Nanobody variants against a maltose O-acetyltransferase

A tryptophan stands out among the loops of a maltose O-acetyltransferase from Rhodobacterales, the only aromatic residue in a patch made largely of valines, leucines, alanines and glycines. This series compared nanobody variants against that patch. All structures and all gains or losses in binding were predicted by computation, and none was checked by measurement.

Target sequence: MLFRALGWVVFRAGQIVRLVLNSAATKLHHARLAQVGRGTRFQRDVSFRNAAQVRIGTGCLICQGVNASSEIGPGHLMIGNGVQINRDVHLDMTGGLSIADDALISEGVLIYTHDHGRDPRSEPRLRPLRVGSGVWIGARAIILPSCHSIGAGALVGAGAVVTSDVPAGAVVVGNPARVVSVESRAA

Starting nanobody: QVQLVESGGGMVQPGGSLRLSCAASGFSIIDYFMSWVRRAPGKGPEWVSTIFGLIDRISYADSVKGRFTISRDNAKNTLYLQMNSLKPEDTALYYCTAVDAEKLMAGGEVYVYWGQGTQVTVSS

Computed backbone of the complex, before any changes:
Amino acid sequence: MLFRALGWVVFRAGQIVRLVLNSAATKLHHARLAQVGRGTRFQRDVSFRNAAQVRIGTGCLICQGVNASSEIGPGHLMIGNGVQINRDVHLDMTGGLSIADDALISEGVLIYTHDHGRDPRSEPRLRPLRVGSGVWIGARAIILPSCHSIGAGALVGAGAVVTSDVPAGAVVVGNPARVVSVESRAA
Amino acid sequence: QVQLVESGGGMVQPGGSLRLSCAASGFSIIDYFMSWVRRAPGKGPEWVSTIFGLIDRISYADSVKGRFTISRDNAKNTLYLQMNSLKPEDTALYYCTAVDAEKLMAGGEVYVYWGQGTQVTVSS
């Protein structure tokens, strides 16, 4: 009886702590970002290295552990309305990154917007990326800086490695990601 | 057998409305990314709208936002597209498409299923 009651109290206390941390994170980022629209929420452990260069629209959810940073220079990050970015997503904003309305970026996705060519110590080369409206990016996908556009409505499969532009409405999977054939039929 | 059957197309004047239906069989639409895609004469496919059933997430192409509404009826296993304020530029063959969300998420073999299409013609 005592151990069960103690276990329940510890569990409930943990839930309350998470709620408090998420509420504090939301208030912090609304105070620090260049723009945050109404209704946008942030969970704990979300970080923006160059907060003055980040603009986020309304009604978004930025989940725990999401981090945005610029390798060199200020970078730029623009997020539209109704976007959800799930936990532990990395957003490299060095070359400029925009994510349009209603996009969903699943957990552990890595997005890069710069490279160094052949010399990793050289000045970064800026590789901007535009992610179109309604794009869904599956868990742990990697968007490499050679990709400059993911067209509106595109679906990126979980674990895909995207090395080139994705047409609007396309479904891409694999490493390197390839467009899935539109002629598939069930038997 | 997986099947998608579109209906509800026709001829309508500019400013008019049509409602497209896509009856699905062989799978539950709640488990799929369901989309409308259109193909105008002489043009490639153009994405119109997507709904993902498990989280009821909806998105639209900029060209139709505010005029078109995607919806579904899970009990009838049917996808809809309500098209209002139609323009001549909306003239196209409209397709319903489906992608298995679990296979896309799990990295399995992914197919895009297409219906036969339904013609929408806005004025002559």

Residues are numbered sequentially along each chain, with no antibody scheme. In the starting model, the nanobody's Phe33, Leu104 and Met105 gathered around that tryptophan, target Trp136. Each trial altered the current lead, meaning the best nanobody so far, and was compared with it.

Trial 1 combined p.Ser59Arg in CDR2 with p.Met105Trp in CDR3. Ser59 had grazed target Asp102 and Gly134, while Met105 lay against target Trp136. The mutant was predicted to bind less avidly than the current lead and was dropped. Both larger side chains reached more of the target, but the nanobody's Arg57 lost its hydrogen bonds to the target backbone, suggesting that the added bulk displaced a neighbour.

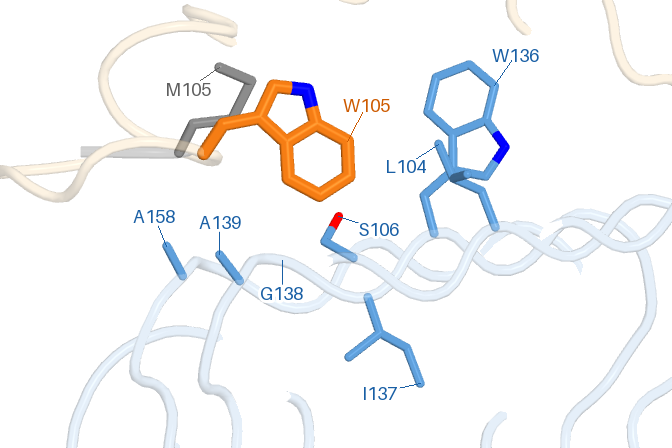
The p.Met105Trp site, with the old side chain gray, the new one orange, and target residues including Leu104 and Trp136 blue. Only one of the repeated predictions is pictured each time, with dashes for its possible hydrogen bonds; the text counts only contacts that most of the models share.

Trial 2 made p.Gly107Ser in CDR3, where the glycine had just brushed target Ala158. Predicted binding was left essentially unchanged, so the glycine stayed. Serine formed a hydrogen bond to that alanine's backbone, which may only have repaid the cost of shedding water.

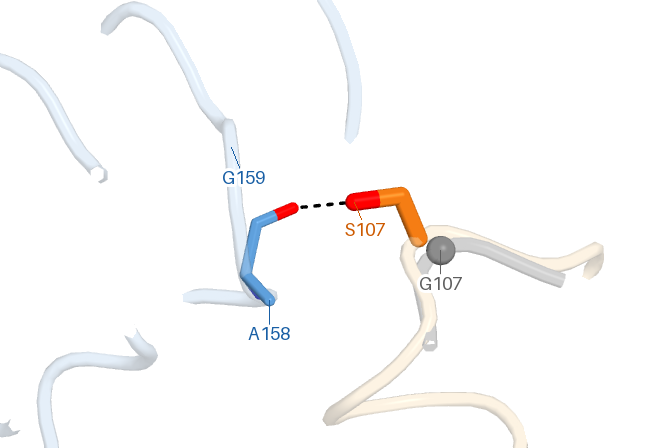
The p.Gly107Ser site beside target Ala158 and Gly159.

Trial 3 paired p.Phe33Leu in CDR1 with p.Tyr113His in CDR3. Phe33 had rested on target Trp136 and Leu155, and Tyr113 on target Arg185. The edited binder was expected to bind about as strongly and was not adopted. Leucine kept both partners, apparently an adequate stand-in here. Histidine made no lasting contact, and the nanobody's Val110 lost touch with target Val180.

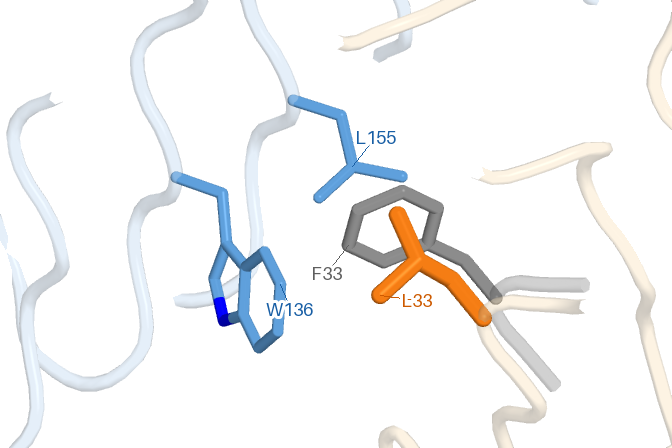
The p.Phe33Leu site with target Trp136 and Leu155.

Trial 4 introduced p.Phe33Tyr and, in CDR2, p.Arg57Asn. Phe33 had the same two partners, while Arg57 had lain along target Asp102 and Leu104 and hydrogen-bonded to the backbone of target Gly82, Asp102 and Ala103. Computed affinity turned out far lower, and the nanobody could not be placed reliably. A buried tyrosine hydroxyl or asparagine's shorter reach could have been responsible.

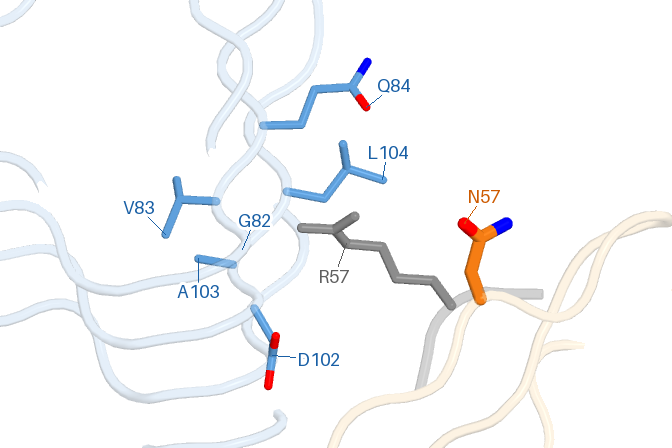
The p.Arg57Asn site with target Gly82, Asp102, Ala103 and Leu104.

Trial 5 made p.Phe52Leu at a CDR2 position with no consistent target contact. The mutant was predicted to bind more avidly and became the current lead. Leu52 touched target Trp136, perhaps because a smaller, more flexible side chain settled more easily against the indole ring.

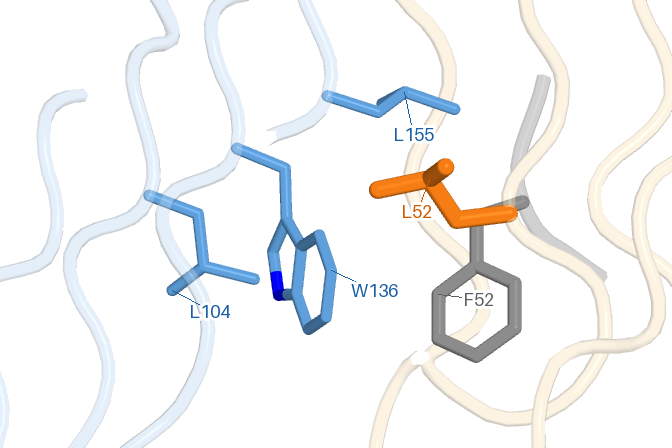
The p.Phe52Leu site with target Leu104, Trp136 and Leu155.

Trial 6 combined p.Phe33Met and p.Arg57Tyr. Phe33 had covered target Trp136 and Leu155, and Arg57 had touched target Leu104 and bonded to the backbone of target Gly82 and Asp102. With these substitutions, modelled binding was greatly weakened. No dependable arrangement of the complex emerged, and neither change could be blamed alone.

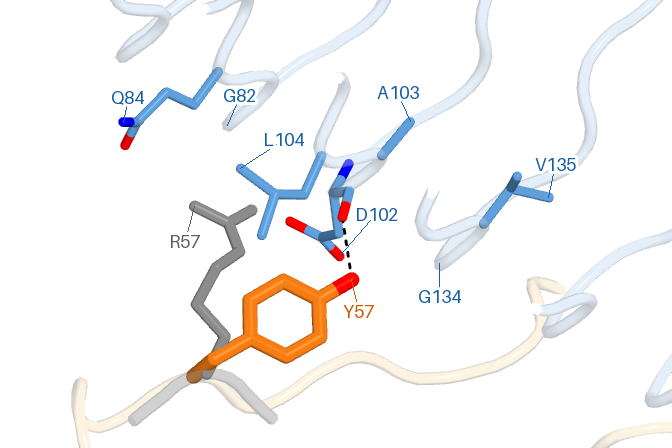
The p.Arg57Tyr site with target Gly82, Asp102 and Leu104.

Trial 7 made p.Val110Tyr in CDR3, where valine had nestled against target Val173 and Val180. This binder was expected to bind far less strongly. Its position on the target was uncertain, possibly because the ring was too large for the space.

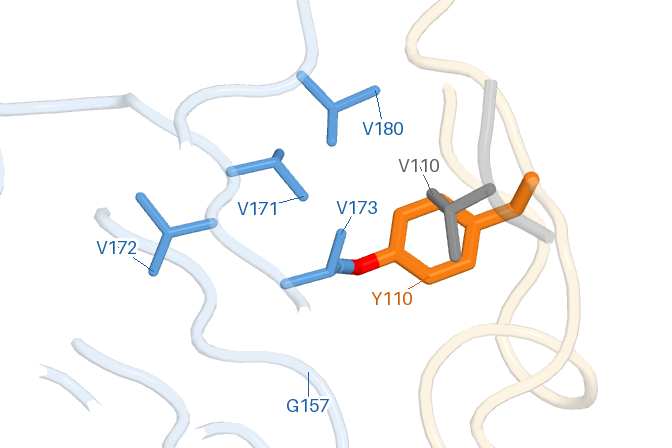
The p.Val110Tyr site with target Val171, Val173 and Val180.

Trial 8 joined p.Arg57Phe with p.Ala106Ser in CDR3. Arg57 had still held the target backbone at Gly82 and Asp102 and touched target Leu104, while Ala106 skimmed target Ala158. Predicted affinity came out higher, and both substitutions entered the current lead. Phe57 lay against target Leu104, Gly134 and Trp136, whereas the new serine still only skimmed its neighbour. The nanobody's Ser59 settled onto target Gly134, and its Leu52 left target Trp136. Nonpolar packing plausibly outweighed the lost hydrogen bonds, although neither substitution was tested alone.

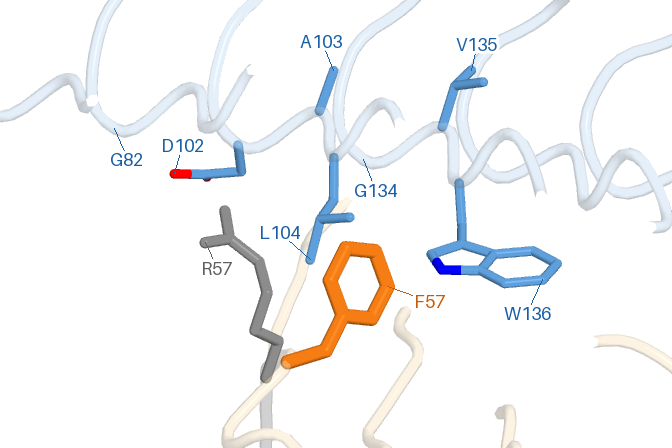
The p.Arg57Phe site with target Asp102, Leu104, Gly134 and Trp136.

Trial 9 paired p.Asp31Asn in CDR1 with p.Leu104Ile in CDR3. Asp31 had no regular partner, while the nanobody's Leu104 had touched target Trp136 and Leu155 and shared a backbone hydrogen bond with target Ala158. The mutant was predicted to bind far less avidly. Isoleucine kept the bond but lost the tryptophan, and Asn31 stayed out of contact. Among other shifts, the nanobody's Lys65 lost a salt bridge to target Asp102, hinting that the interface had moved.

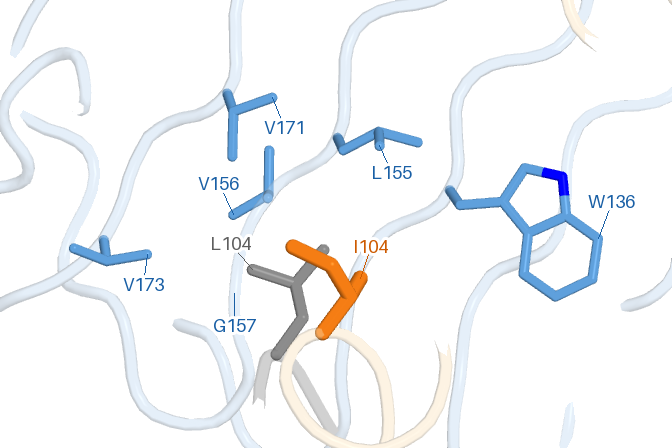
The nanobody's p.Leu104Ile site with target Trp136, Leu155 and Gly157.

Trial 10 made p.Met105Tyr, replacing the methionine that leaned on target Trp136. Computed binding was sharply weakened. Tyrosine touched the same residue, so the contacts did not explain the loss.

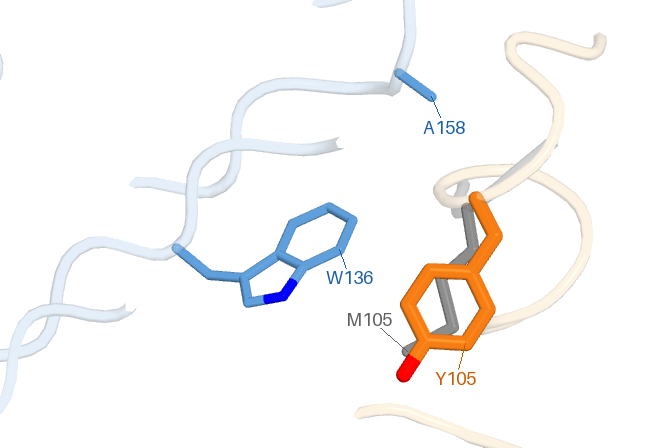
The p.Met105Tyr site with target Trp136 and Ala158.

Trial 11 made p.Tyr111Glu in CDR3, where tyrosine had only glancing contact with target Val180. The edited binder was expected to bind more strongly and became the current lead. Glutamate's contact was just as faint, leaving the gain without an evident structural cause.

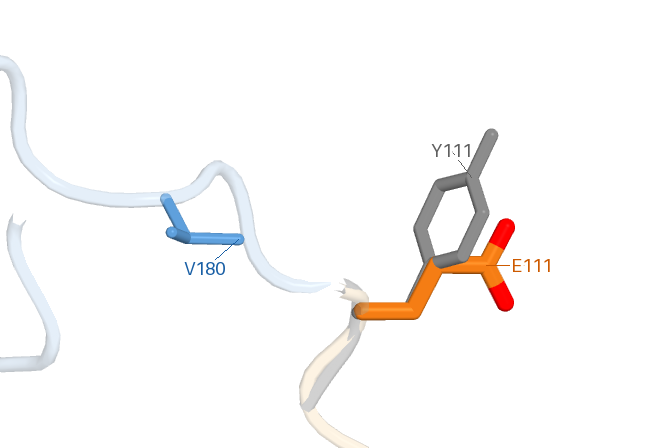
The p.Tyr111Glu site beside target Val180.

Trial 12 made p.Val99Leu in CDR3, where valine now sat against target Val171. Modelled affinity turned out far lower. No trustworthy placement was found, suggesting little tolerance for a longer side chain there.

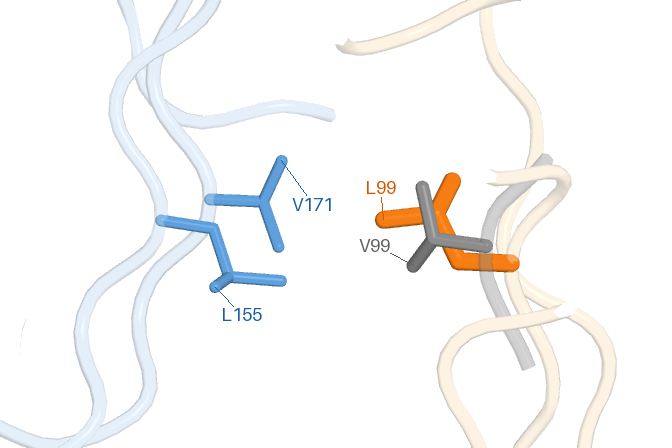
The p.Val99Leu site with target Leu155 and Val171.

Trial 13 made p.Ser59Ile, replacing the serine that rested on target Gly134. The mutant was predicted to bind much less avidly. Isoleucine also reached target Gly153, but the nanobody's Lys65 lost its salt bridges to target Asp101 and Asp102. As may have happened in trial 1, a larger residue here seemed to disturb polar contacts nearby.

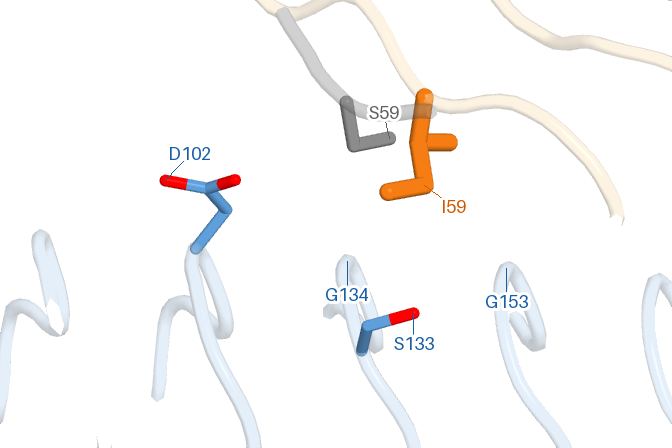
The p.Ser59Ile site with target Asp102, Gly134 and Gly153.

Trial 14 made p.Phe33Leu alone, removing the ring that covered target Trp136 and Leu155. Predicted binding was greatly weakened, and the complex could not be modelled with confidence. Leucine had been tolerated alongside p.Tyr113His in trial 3, so its effect apparently depended on the surrounding sequence. Perhaps the ring mattered more once the nanobody's Phe52 had become leucine.

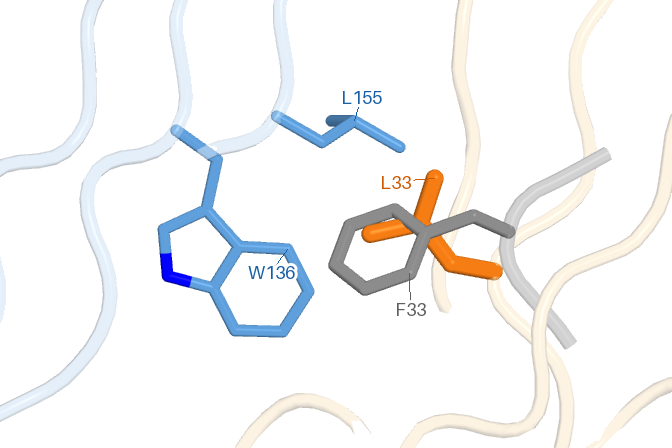
The p.Phe33Leu site beside target Trp136 and Leu155.

Trial 15 made p.Leu104Ile alone. The leucine had contacted target Trp136, Leu155 and Gly157, with its backbone bonded to target Ala158. This binder was expected to bind far less strongly. Isoleucine retained only the glycine contact and the bond. The nanobody's Leu52 and Ile55 gained contact with target Trp136, but that apparently could not offset the poor fit of a side chain branched closer to the backbone.

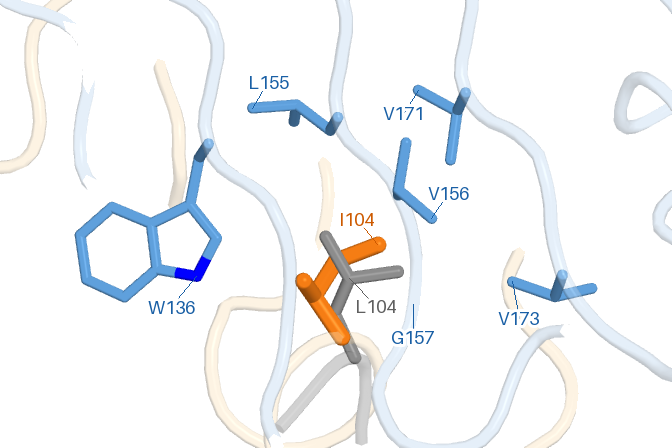
The nanobody's p.Leu104Ile site among target Trp136, Leu155, Gly157 and Val173.

Trial 16 replaced the same leucine, with the same partners, through p.Leu104Val. Computed affinity was again far lower. The backbone bond survived but the side-chain packing vanished, which supported the idea that leucine's shape and reach mattered more than hydrophobicity alone.

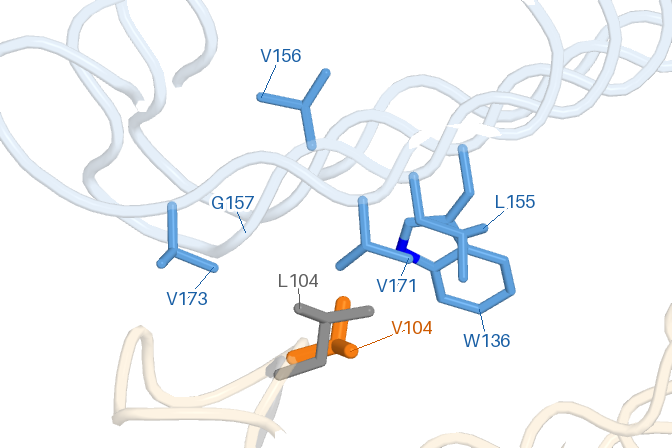
The nanobody's p.Leu104Val site with target Trp136, Leu155 and Gly157.

Trial 17 made p.Val110Phe, where valine had been touching target Val180. The mutant was predicted to bind far less avidly and had no reliable placement. Since tyrosine had fared similarly, the bulk of the ring was a likelier cause than the hydroxyl.

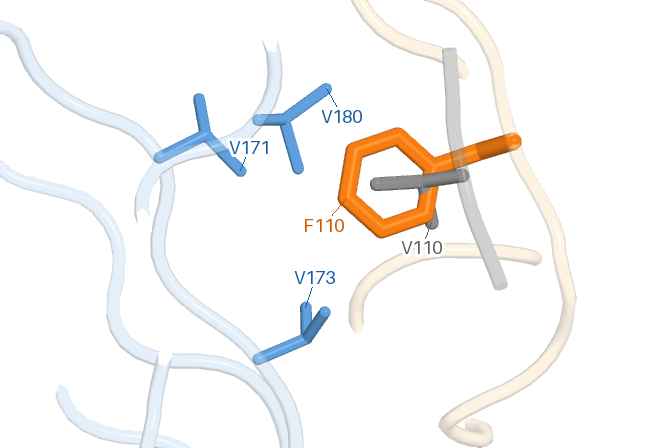
The p.Val110Phe site with target Val171, Val173 and Val180.

Trial 18 combined p.Phe33Tyr and p.Ser106Thr. The phenylalanine had lain on target Trp136 and Leu155, and the serine had brushed target Ala158. Modelled binding was greatly weakened, with no well-defined complex. Both variants carrying Tyr33 had now fared poorly, consistent with a hydroxyl being unwelcome on this nonpolar surface, though neither isolated it.

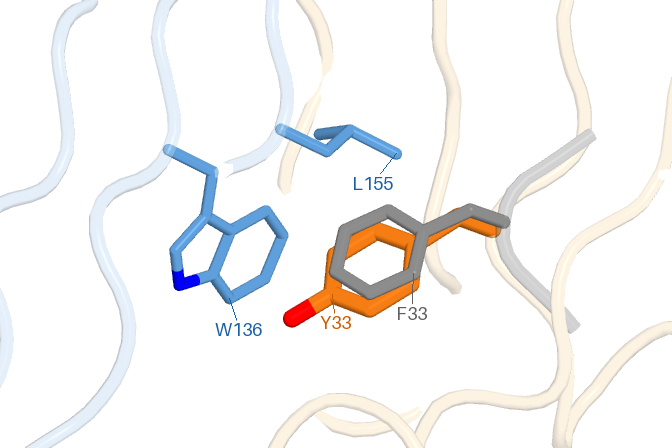
The p.Phe33Tyr site with target Trp136 and Leu155.

The best design was the one from trial 11, carrying p.Phe52Leu, p.Arg57Phe, p.Ala106Ser and p.Tyr111Glu. It was predicted to bind far better than the starting nanobody, and its interface was modelled with confidence.

Final nanobody: QVQLVESGGGMVQPGGSLRLSCAASGFSIIDYFMSWVRRAPGKGPEWVSTILGLIDFISYADSVKGRFTISRDNAKNTLYLQMNSLKPEDTALYYCTAVDAEKLMSGGEVEVYWGQGTQVTVSS

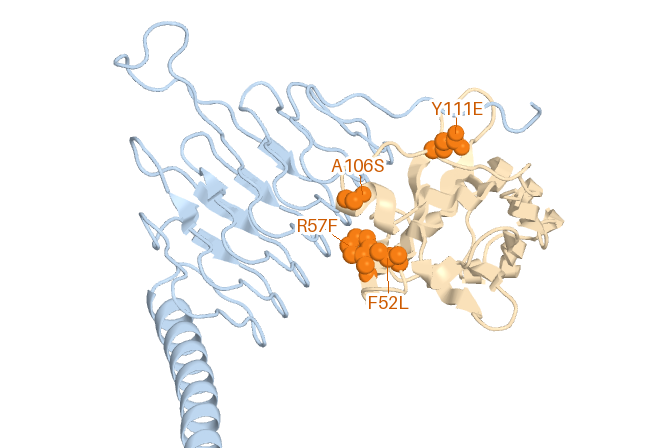
The whole final complex, with the target pale blue, the nanobody pale orange, and side chains that differ from the start as orange spheres.

Overall, the predictions favored a close nonpolar fit around target Trp136 and Leu155, supplied by the nanobody's Phe33, Phe57, Leu104 and Met105, with Leu104 also bonded through its backbone to target Ala158. Compact valines at nanobody positions 99, 110 and 112 met the target's Val171 and Val180. The framework contributed too: Trp47 covered target Ala152, Gly153 and Gly169, Trp114 met target Val182, and Lys65 paired with target Asp101 and Asp102. On the nanobody, the models also preferred a small serine at 59, leucine at 52 and, for unclear reasons, glutamate at 111.

The predictions argued against rings at nanobody positions 105 and 110, larger residues at 59 and 99, isoleucine or valine at 104, and replacing Phe33 in the final design. They favored side chains of the appropriate shape over those that simply touched more of the target.